The starting design is a 125-residue nanobody that sits along a strand of its target, a CARDB domain-containing protein from Longimonas.

Target sequence: MLSLLLLGGIGVGCGSDASSRSEDIEVRNFRYVEQPNGEREFTADVHNTGSEDIPIAQIEVSLFDETGAQMGTQHIEVEDIPSNGSRSFTQALAHDGPVGQARVNSVMVP

Starting nanobody: QVQLQESGGGLVQPGGSLRLSCAASGFTSSIRAMGWFRQAPGKEREFVAASPVKVRVANYADSVKGRFTISTDNAKNTVYLQMNSLNSGDTAVYYCAAARDDWFLDVRAEKYDYWGQGTQVTVSS

Co-folded model of the target and the binder:
């Protein structure tokens, strides 16, 4: 019973079957930048190393102030990531506070 | 106390491939990111690639995008650099680096706490 709640986590040992497509996604060159006009945004390339197209990937970004204290999270959805191909994104920061740093916390393929 | 040991360097023809490995030992639970730098003769050390240890995220220098791939094996505390389509500009000593701070995939060498001794990659013309 309780092990079923962990299917996504437990079944991800080395050599998982093809259903674990999250391991096929690599976020490349993720950057948090403030543009000259004051726009704060994230950019990256999302690459699919697998043999199947990925209709949607969900990227969770953790937000931090300059001291390293966490200020929240932001989710980014990237659609239609072709097999052995990439999708680039630019996504505005959806937080009003003084976010100084950000990092990708997780990547999931629903 | 973290020690990094590179391997896989060598002589390769233009257009060829090499795979570098870097094994971490010691207090490896402190490592949050690993990466690669390189230094060609007469040049300053430059960033090549980096990845945090817990998530599939990578940062690459523009000069290697599409040709090099960084990957990690967290069970072995090892980072790899797959180098394809090598050219003479890739000739350098390649250094493995590790950081205790995982909020940076930083191009700046001073953000990395631990360093290997380097492995030579030579692309013969």
């Amino acid at each position: 019973m309780l092990s079923l709640l962990l299917l996504g986590g437990i079944g991800v040992g080395c050599g998982s079957d093809a259903s674990s497509r999250s391991e096929d996604i690599e976020v490349r060159n993720f950057r948090y930048v403030e543009q000259p006009n004051g726009e704060r945004e994230f950019t990256a390339d999302v690459h699919n190393t697998g043999s199947e197209d990925i209709p949607i990937a969900q990227i969770e970004v953790s937000l931090f102030d300059e001291t390293g204290a966490q200020m929240g999270t932001q989710h980014i959805e990237v659609e239609d990531i072709p097999s052995n191909g990439s999708r680039s994104f630019t996504q505005a920061l959806a937080h009003d506070g003084p976010v100084g740093q950000a990092r990708v916390n997780s990547v999931m393929v629903p | 106390q973290v020690q990094l040991q590179e391997s896989g360097g060598g002589l390769v023809q233009p257009g060829g491939s090499l795979r570098l490995s870097c094994a971490a030992s010691g207090f490896t639970s402190s490592i949050r990111a690993m990466g690669w730098f390189r230094q060609a003769p007469g040049k300053e050390r430059e960033f090549v690639a980096a990845s945090p240890v817990k998530v599939r995220v990578a940062n690459y220098a523009d000069s290697v995008k599409g040709r090099f791939t960084i990957s990690t094996d967290n069970a072995k505390n090892t980072v790899y650099l797959q180098m394809n389509s090598l050219n003479s500009g890739d000739t350098a000593v390649y250094y493995c680096a590790a950081a205790r701070d995982d909020w940076f995939l930083d191009v700046r060498a001073e953000k990395y706490d631990y360093w290997g001794q380097g492995t030579q990659v030579t692309v013969s013309s």

Numbering runs sequentially along each chain, not by an antibody scheme. All structures and binding effects here are predicted from modelled interfaces, not measured.

In the binder's CDR2, R56 and A58 pair backbone to backbone with target V27 and N29. R56 also hydrogen-bonds to the backbone of target E23 and I25, while V57 rests on target V104. In CDR3, D102 forms a salt bridge with target R103, W103 lies against target F64, G68 and Q101, and F104 also touches Q101.

Each candidate is made from and compared with the reference, the best design so far.

## Candidate 1

Should V57->Q + D102->Y + F104->W be considered a gain-of-binding variant? No, it is predicted to lose binding.

The pose shifts. Q57 adds contact with target V27, and W104 spreads onto target Y32 and A102, but Y102 touches target R103 without the salt bridge. Losing that charge pair may outweigh the added surface, though no edit is isolated.

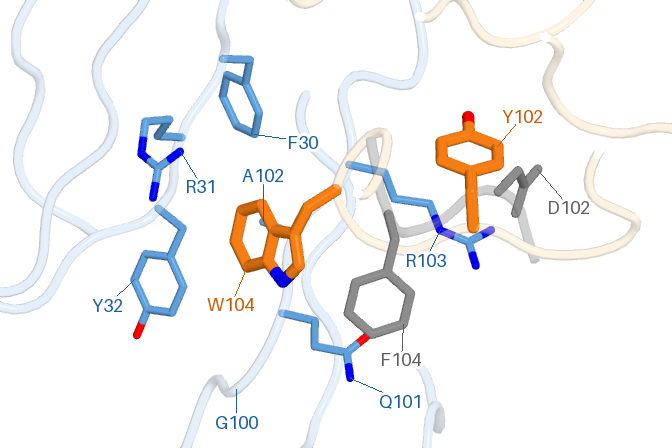
F104->W and D102->Y near target Y32, Q101, A102 and R103, with old side chains gray, new ones orange and target residues blue. Each close-up shows one of several predicted models, with close polar atoms joined by dashes; the description keeps to bonds found in a majority of the models.

## Candidate 2

True or false: would D102->K boost affinity for the target? False; predicted affinity goes down.

This CDR3 edit puts a positive charge where an acid paired with target R103. Repulsion is a plausible cause, but the model finds no reliable pose to inspect.

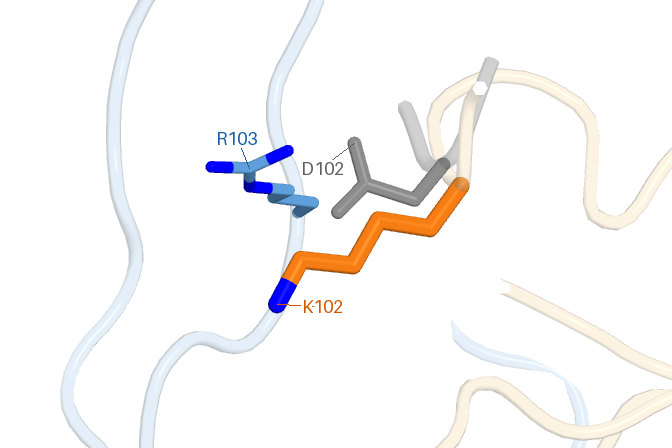
D102->K with target R103.

## Candidate 3

Does A58->S bring about stronger binding than the reference? No, modelled binding weakens.

A58 sits in the paired stretch of CDR2, its methyl against target E26. Serine adds only a hydroxyl, yet the binder's placement becomes uncertain, so contacts cannot explain the loss.

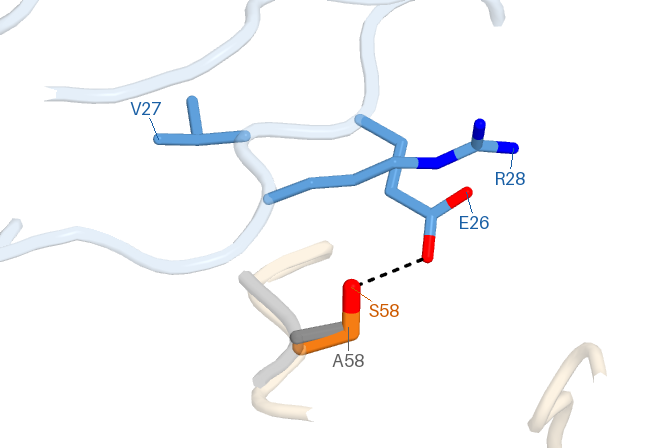
A58->S with target E26, V27 and R28.

## Candidate 4

Does P52->Y raise, lower or preserve binding? It raises predicted binding, and this candidate becomes the reference.

The CDR2 proline had no consistent contact, whereas tyrosine lies against target R103. Aromatic rings suit arginine's flat, charged end, which may explain the gain. The pose shifts at some cost: binder D102 loses its salt bridge, N59 loses its hydrogen bond to target N29, and binder R32 approaches the like-charged R103.

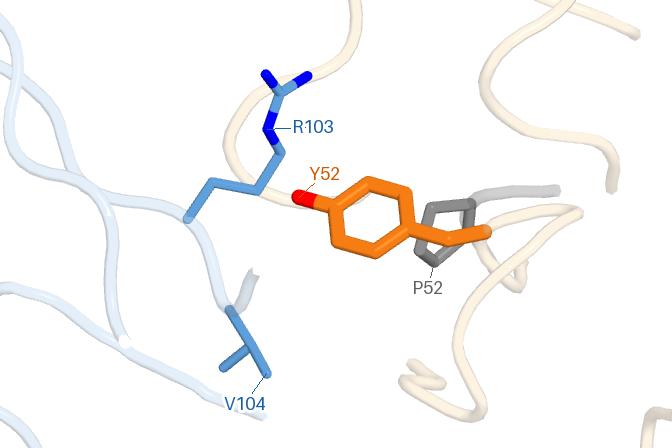
P52->Y with target R103 and V104.

## Candidate 5

Should R32->Y + V55->I + N59->R count as a gain-of-binding variant? No, it is predicted to lose a great deal of binding.

In CDR1, Y32 replaces a like-charge approach with a hydrogen bond to target R103, which looks helpful. But I55 moves from target N105 to S106, and R59 gives up a hydrogen bond to target R31, only grazing N29. An arginine may be unwelcome near R31, though the blame cannot be assigned.

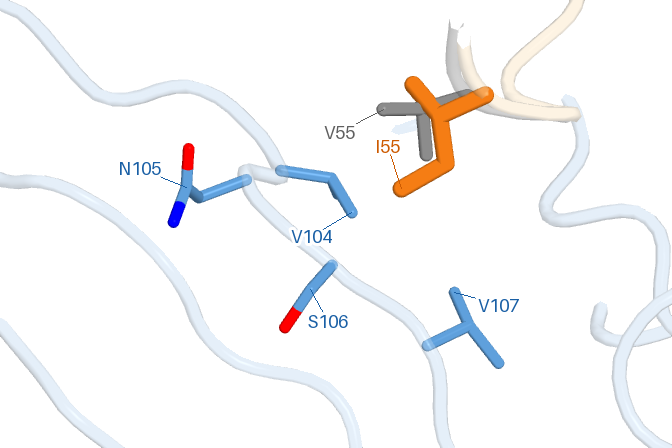
V55->I with target V104, N105 and S106.

## Candidate 6

True or false: would V57->Y boost affinity? False; predicted affinity drops sharply.

In the reference, V57 nestles against target V27 and V104. No dependable pose emerges with tyrosine, whose ring is probably too large for this hydrophobic spot beside the paired backbones.

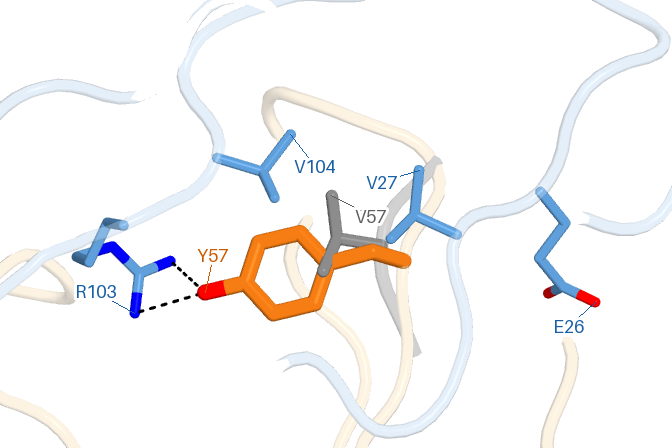
V57->Y with target E26, V27, R103 and V104.

## Candidate 7

Does R56->S + A58->G + F104->M bring about stronger binding? No, modelled binding is far weaker.

The backbone pairing survives, but side-chain contacts fall away. S56 no longer reaches target E23 and I25, G58 leaves target E26, and M104 loses the phenylalanine's hold on target Y32, Q101 and A102. Pairing alone seems insufficient, although the individual costs are unknown.

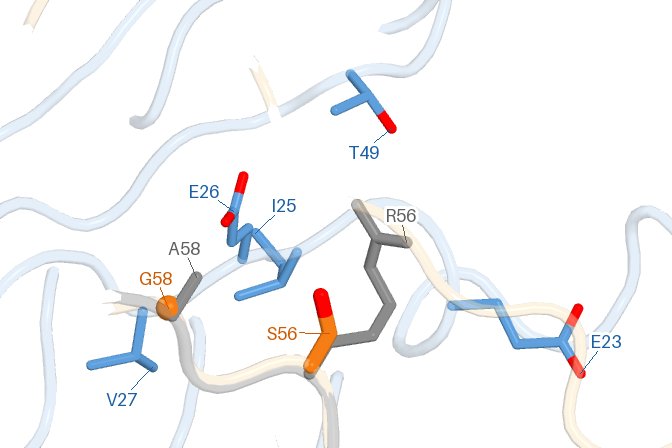
R56->S and A58->G with target E23, I25, E26 and V27.

## Candidate 8

Does R56->Y raise, lower or preserve binding? It greatly lowers predicted binding.

Arginine's long, positive side chain donates hydrogen bonds to the backbone of target E23 and I25, in an acidic neighbourhood. A stiff, neutral tyrosine is unlikely to reproduce this, and the model cannot place the binder with confidence.

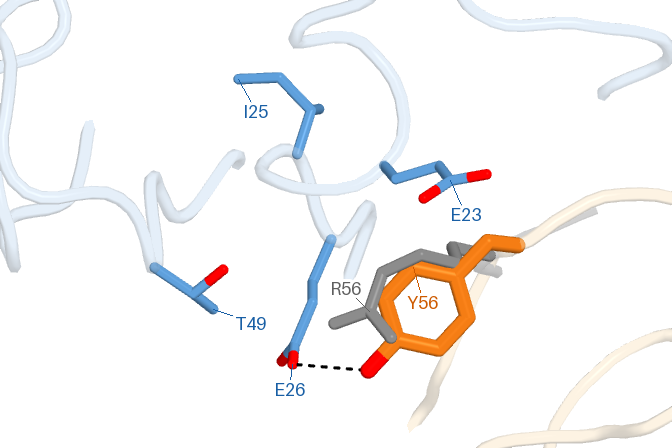
R56->Y with target E23, I25, E26 and T49.

## Candidate 9

Is Y52->I + R56->Y a gain-of-binding variant? No, the predicted loss is large.

These edits remove both the ring against target R103 and the arginine beside target E23, and no trustworthy pose results. R56->Y was already very costly alone, so this says little about isoleucine at 52.

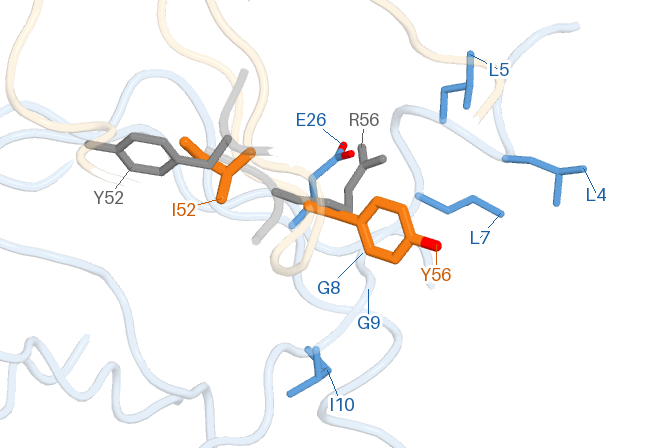
R56->Y and Y52->I with target L4, L5, L7, I10 and E26.

## Candidate 10

True or false: would A58->D boost affinity? False; computed affinity falls steeply.

The binder's position is unresolved. Aspartate replaces a methyl that touched target E26, so like charges and crowding next to the paired backbones are likely problems.

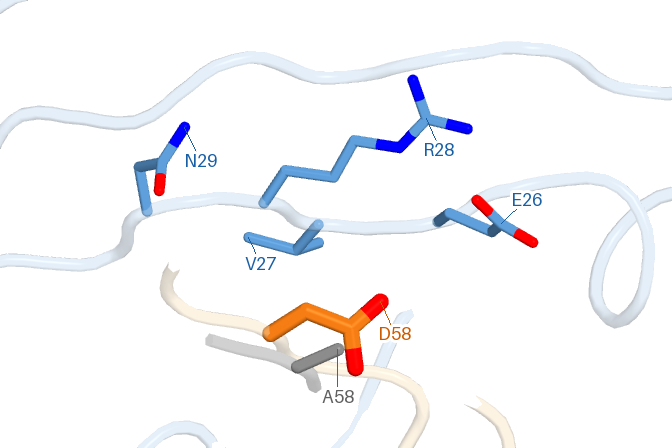
A58->D with target E26, V27, R28 and N29.

## Candidate 11

Does V55->S give stronger binding than the reference? No, predicted binding weakens.

V55 in CDR2 leans on target N105, and the smaller, polar serine loses that contact. Binder Y60 also loses a hydrogen bond to target E26. The D102 salt bridge with target R103 returns, but apparently does not compensate.

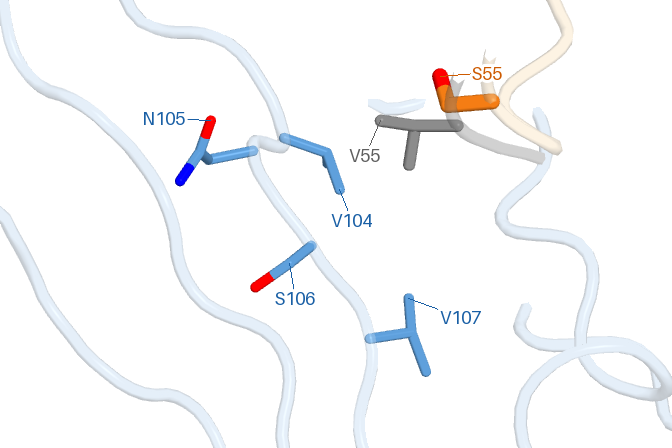
V55->S with target V104, N105 and S106.

## Candidate 12

Does R32->N + A58->E + N59->H raise, lower or preserve binding? It lowers predicted binding severely.

No credible pose remains. The edits remove a positive charge near target R103, put an acid beside target E26, and replace the asparagine bonded to target R31. The acid is a natural suspect after A58->D, but it is not tested alone.

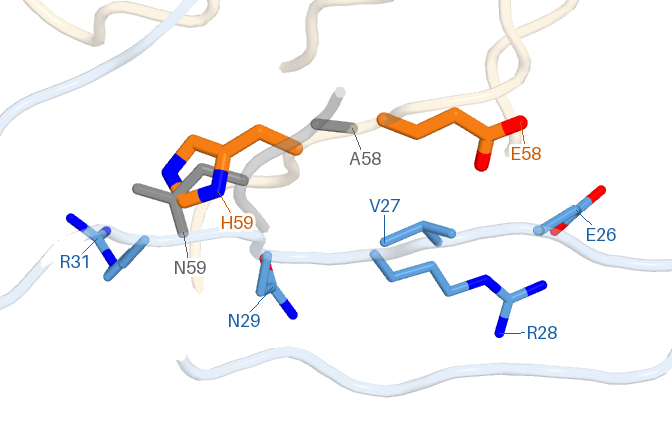
A58->E and N59->H with target E26, R28, N29 and R31.

## Candidate 13

Should R56->H + A58->S + F104->L be considered a gain-of-binding variant? No, predicted binding is about neutral, and the reference stays.

H56 loses arginine's side-chain hydrogen bonds but touches target E23 and E26, and S58 hydrogen-bonds to E26. L104 contacts target F30, A102, R103 and V104 and pairs with the A102 backbone, while binder Y52 leaves R103. Gains and losses seem to cancel. Serine at 58, costly alone in the starting design, is tolerated in this setting.

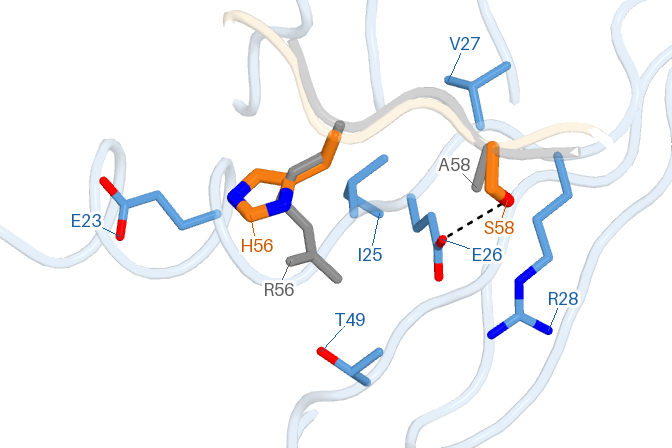
R56->H and A58->S with target E23, I25, E26 and V27.

## Candidate 14

True or false: would R56->F boost affinity? False; modelled affinity goes far down.

As with tyrosine, no pose is convincing. Phenylalanine offers neither charge nor side-chain hydrogen bonds to the region around target E23 and I25. The smaller, polar histidine may suit it better, though that edit had company.

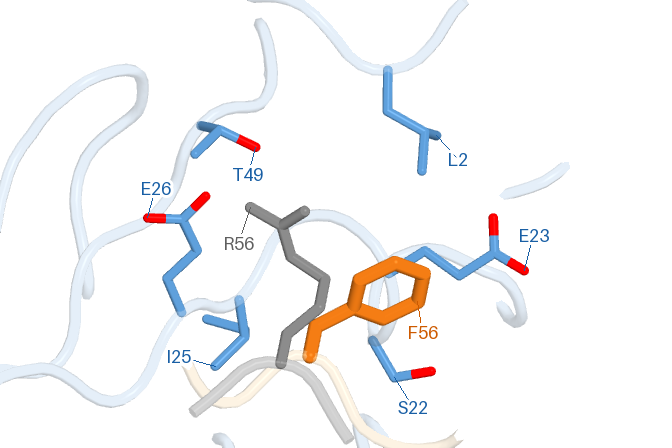
R56->F with target E23, I25, E26 and T49.

## Candidate 15

Does V57->I bring about stronger binding? No, predicted binding weakens greatly.

Isoleucine keeps contact with target V104 but loses V27. The pose shifts, and binder V55 leaves target N105. Such a cost for one extra carbon suggests a tight fit, consistent with the tyrosine result.

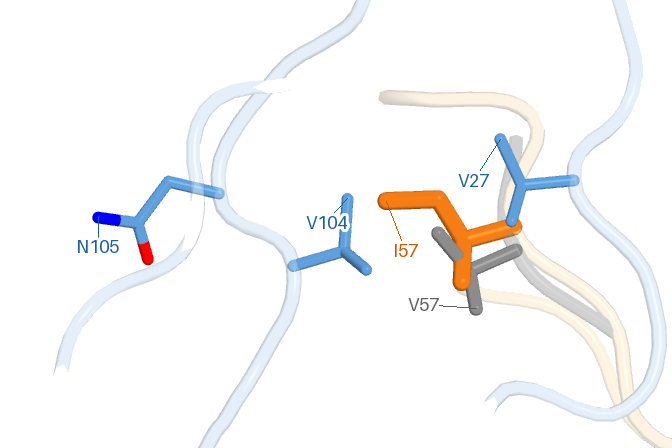
V57->I with target V27, V104 and N105.

## Candidate 16

Does A58->G + V107->E raise, lower or preserve binding? It raises predicted binding, giving a new reference.

G58 gives up contact with target E26 but keeps its backbone pairing. Binder Y60 now rests on E26, and N59 regains its bond to target N29. In CDR3, position 107 goes from no regular contact to brushing target R31. Extra room at 58 and complementary charge at 107 could each contribute.

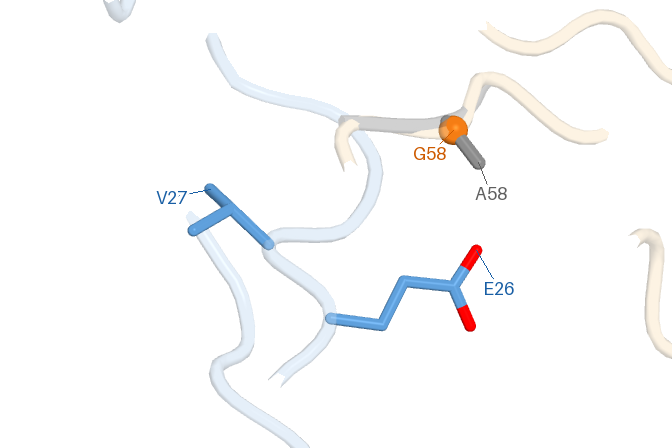
A58->G with target E26 and V27.

## Candidate 17

Is A33->L + N59->F + D106->N a gain-of-binding variant? Yes, it is predicted to gain binding and becomes the reference.

F59 trades hydrogen bonds with target N29 and R31 for a ring lying against N29 and F30. Binder Y52 also reaches target V104, while V55, R56 and W103 each shed some contact. Positions 33 in CDR1 and 106 in CDR3 have no lasting target contact before or after. F59 is thus the likeliest contributor, but indirect effects remain possible.

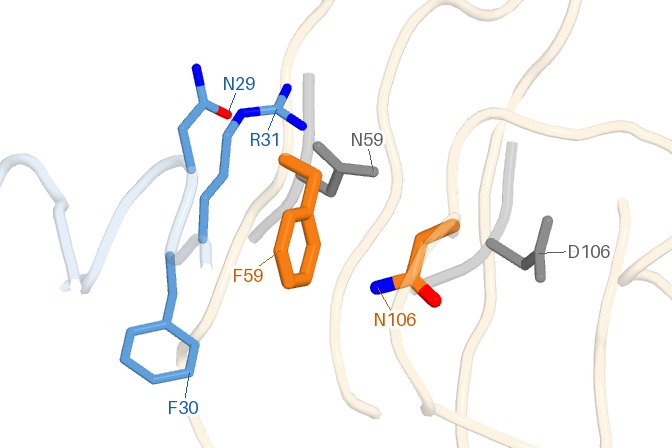
N59->F and D106->N with target N29, F30 and R31.

## Candidate 18

True or false: would D101->E boost affinity? False; predicted affinity stays about level, so the reference is kept.

Neither acid at this CDR3 position makes steady contact with the target, and the charge is unchanged, so little effect is understandable.

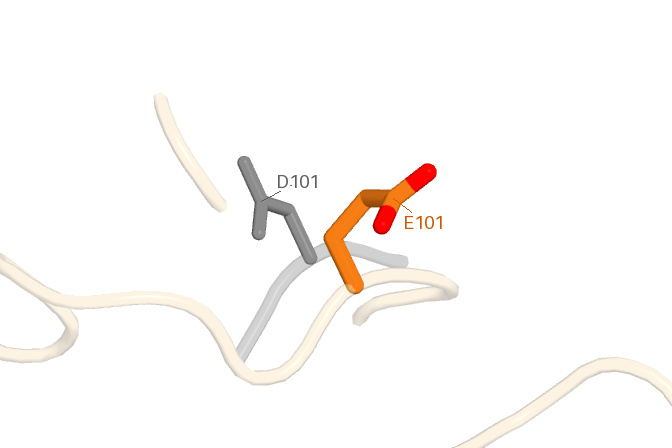
D101->E, with no target residue close enough to be drawn.

## Candidate 19

Does D102->K give stronger binding than the current reference? No, modelled binding is much weaker.

Here D102 again has its salt bridge with target R103. Lysine still touches R103 and bonds to it through the backbone, but the charge pair is gone, and binder F104 loses its side-chain contact with target Q101. Both lysine candidates suggest that a positive charge is unsuitable here.

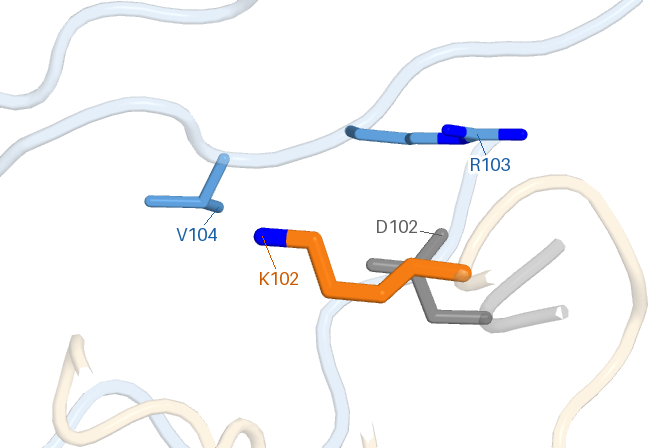
D102->K with target R103 and V104.

## What this target wants

The best design is candidate 17, carrying P52->Y + A58->G + V107->E + A33->L + N59->F + D106->N. Its modelled interface is confident, and it is predicted to bind far better than the start.

Final nanobody: QVQLQESGGGLVQPGGSLRLSCAASGFTSSIRLMGWFRQAPGKEREFVAASYVKVRVGFYADSVKGRFTISTDNAKNTVYLQMNSLNSGDTAVYYCAAARDDWFLNERAEKYDYWGQGTQVTVSS

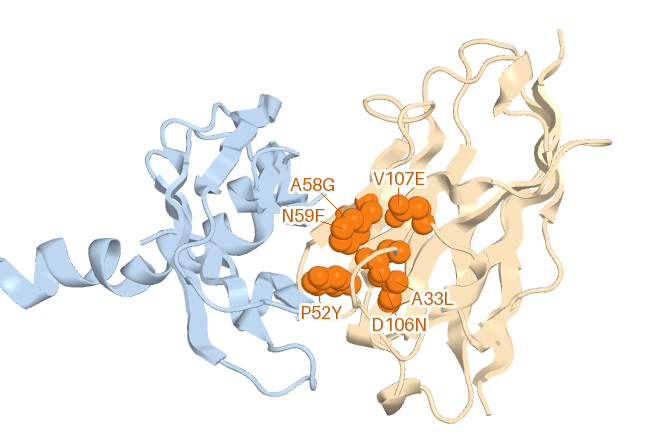
The whole final complex, with the target pale blue, the binder pale orange and side chains that differ from the start as orange spheres.

The predictions favor a CDR2 that pairs its backbone with target V27 and N29 through binder positions 56 and 58. Its side chains should be arginine at 56 toward target E23 and E26, valine at 57 against target V104, and a very small residue at 58. Valine is preferred to serine at 55. Framework Y60 extends this edge against target E26 and R28.

They also favor aromatic side chains around that strand: Y52 on target R103 and V104, F59 on target N29 and F30, W103 on target F64, Q101 and R103, and F104 on target Y32, Q101 and A102. In the final model, binder acids D102 and E107 form salt bridges with target R103 and R31 respectively. Of the retained edits, only P52->Y shows its benefit alone, and W103 and Y60 are never varied.

The predictions argue against phenylalanine or tyrosine at 56, anything larger than valine at 57, acids at 58 and lysine at 102.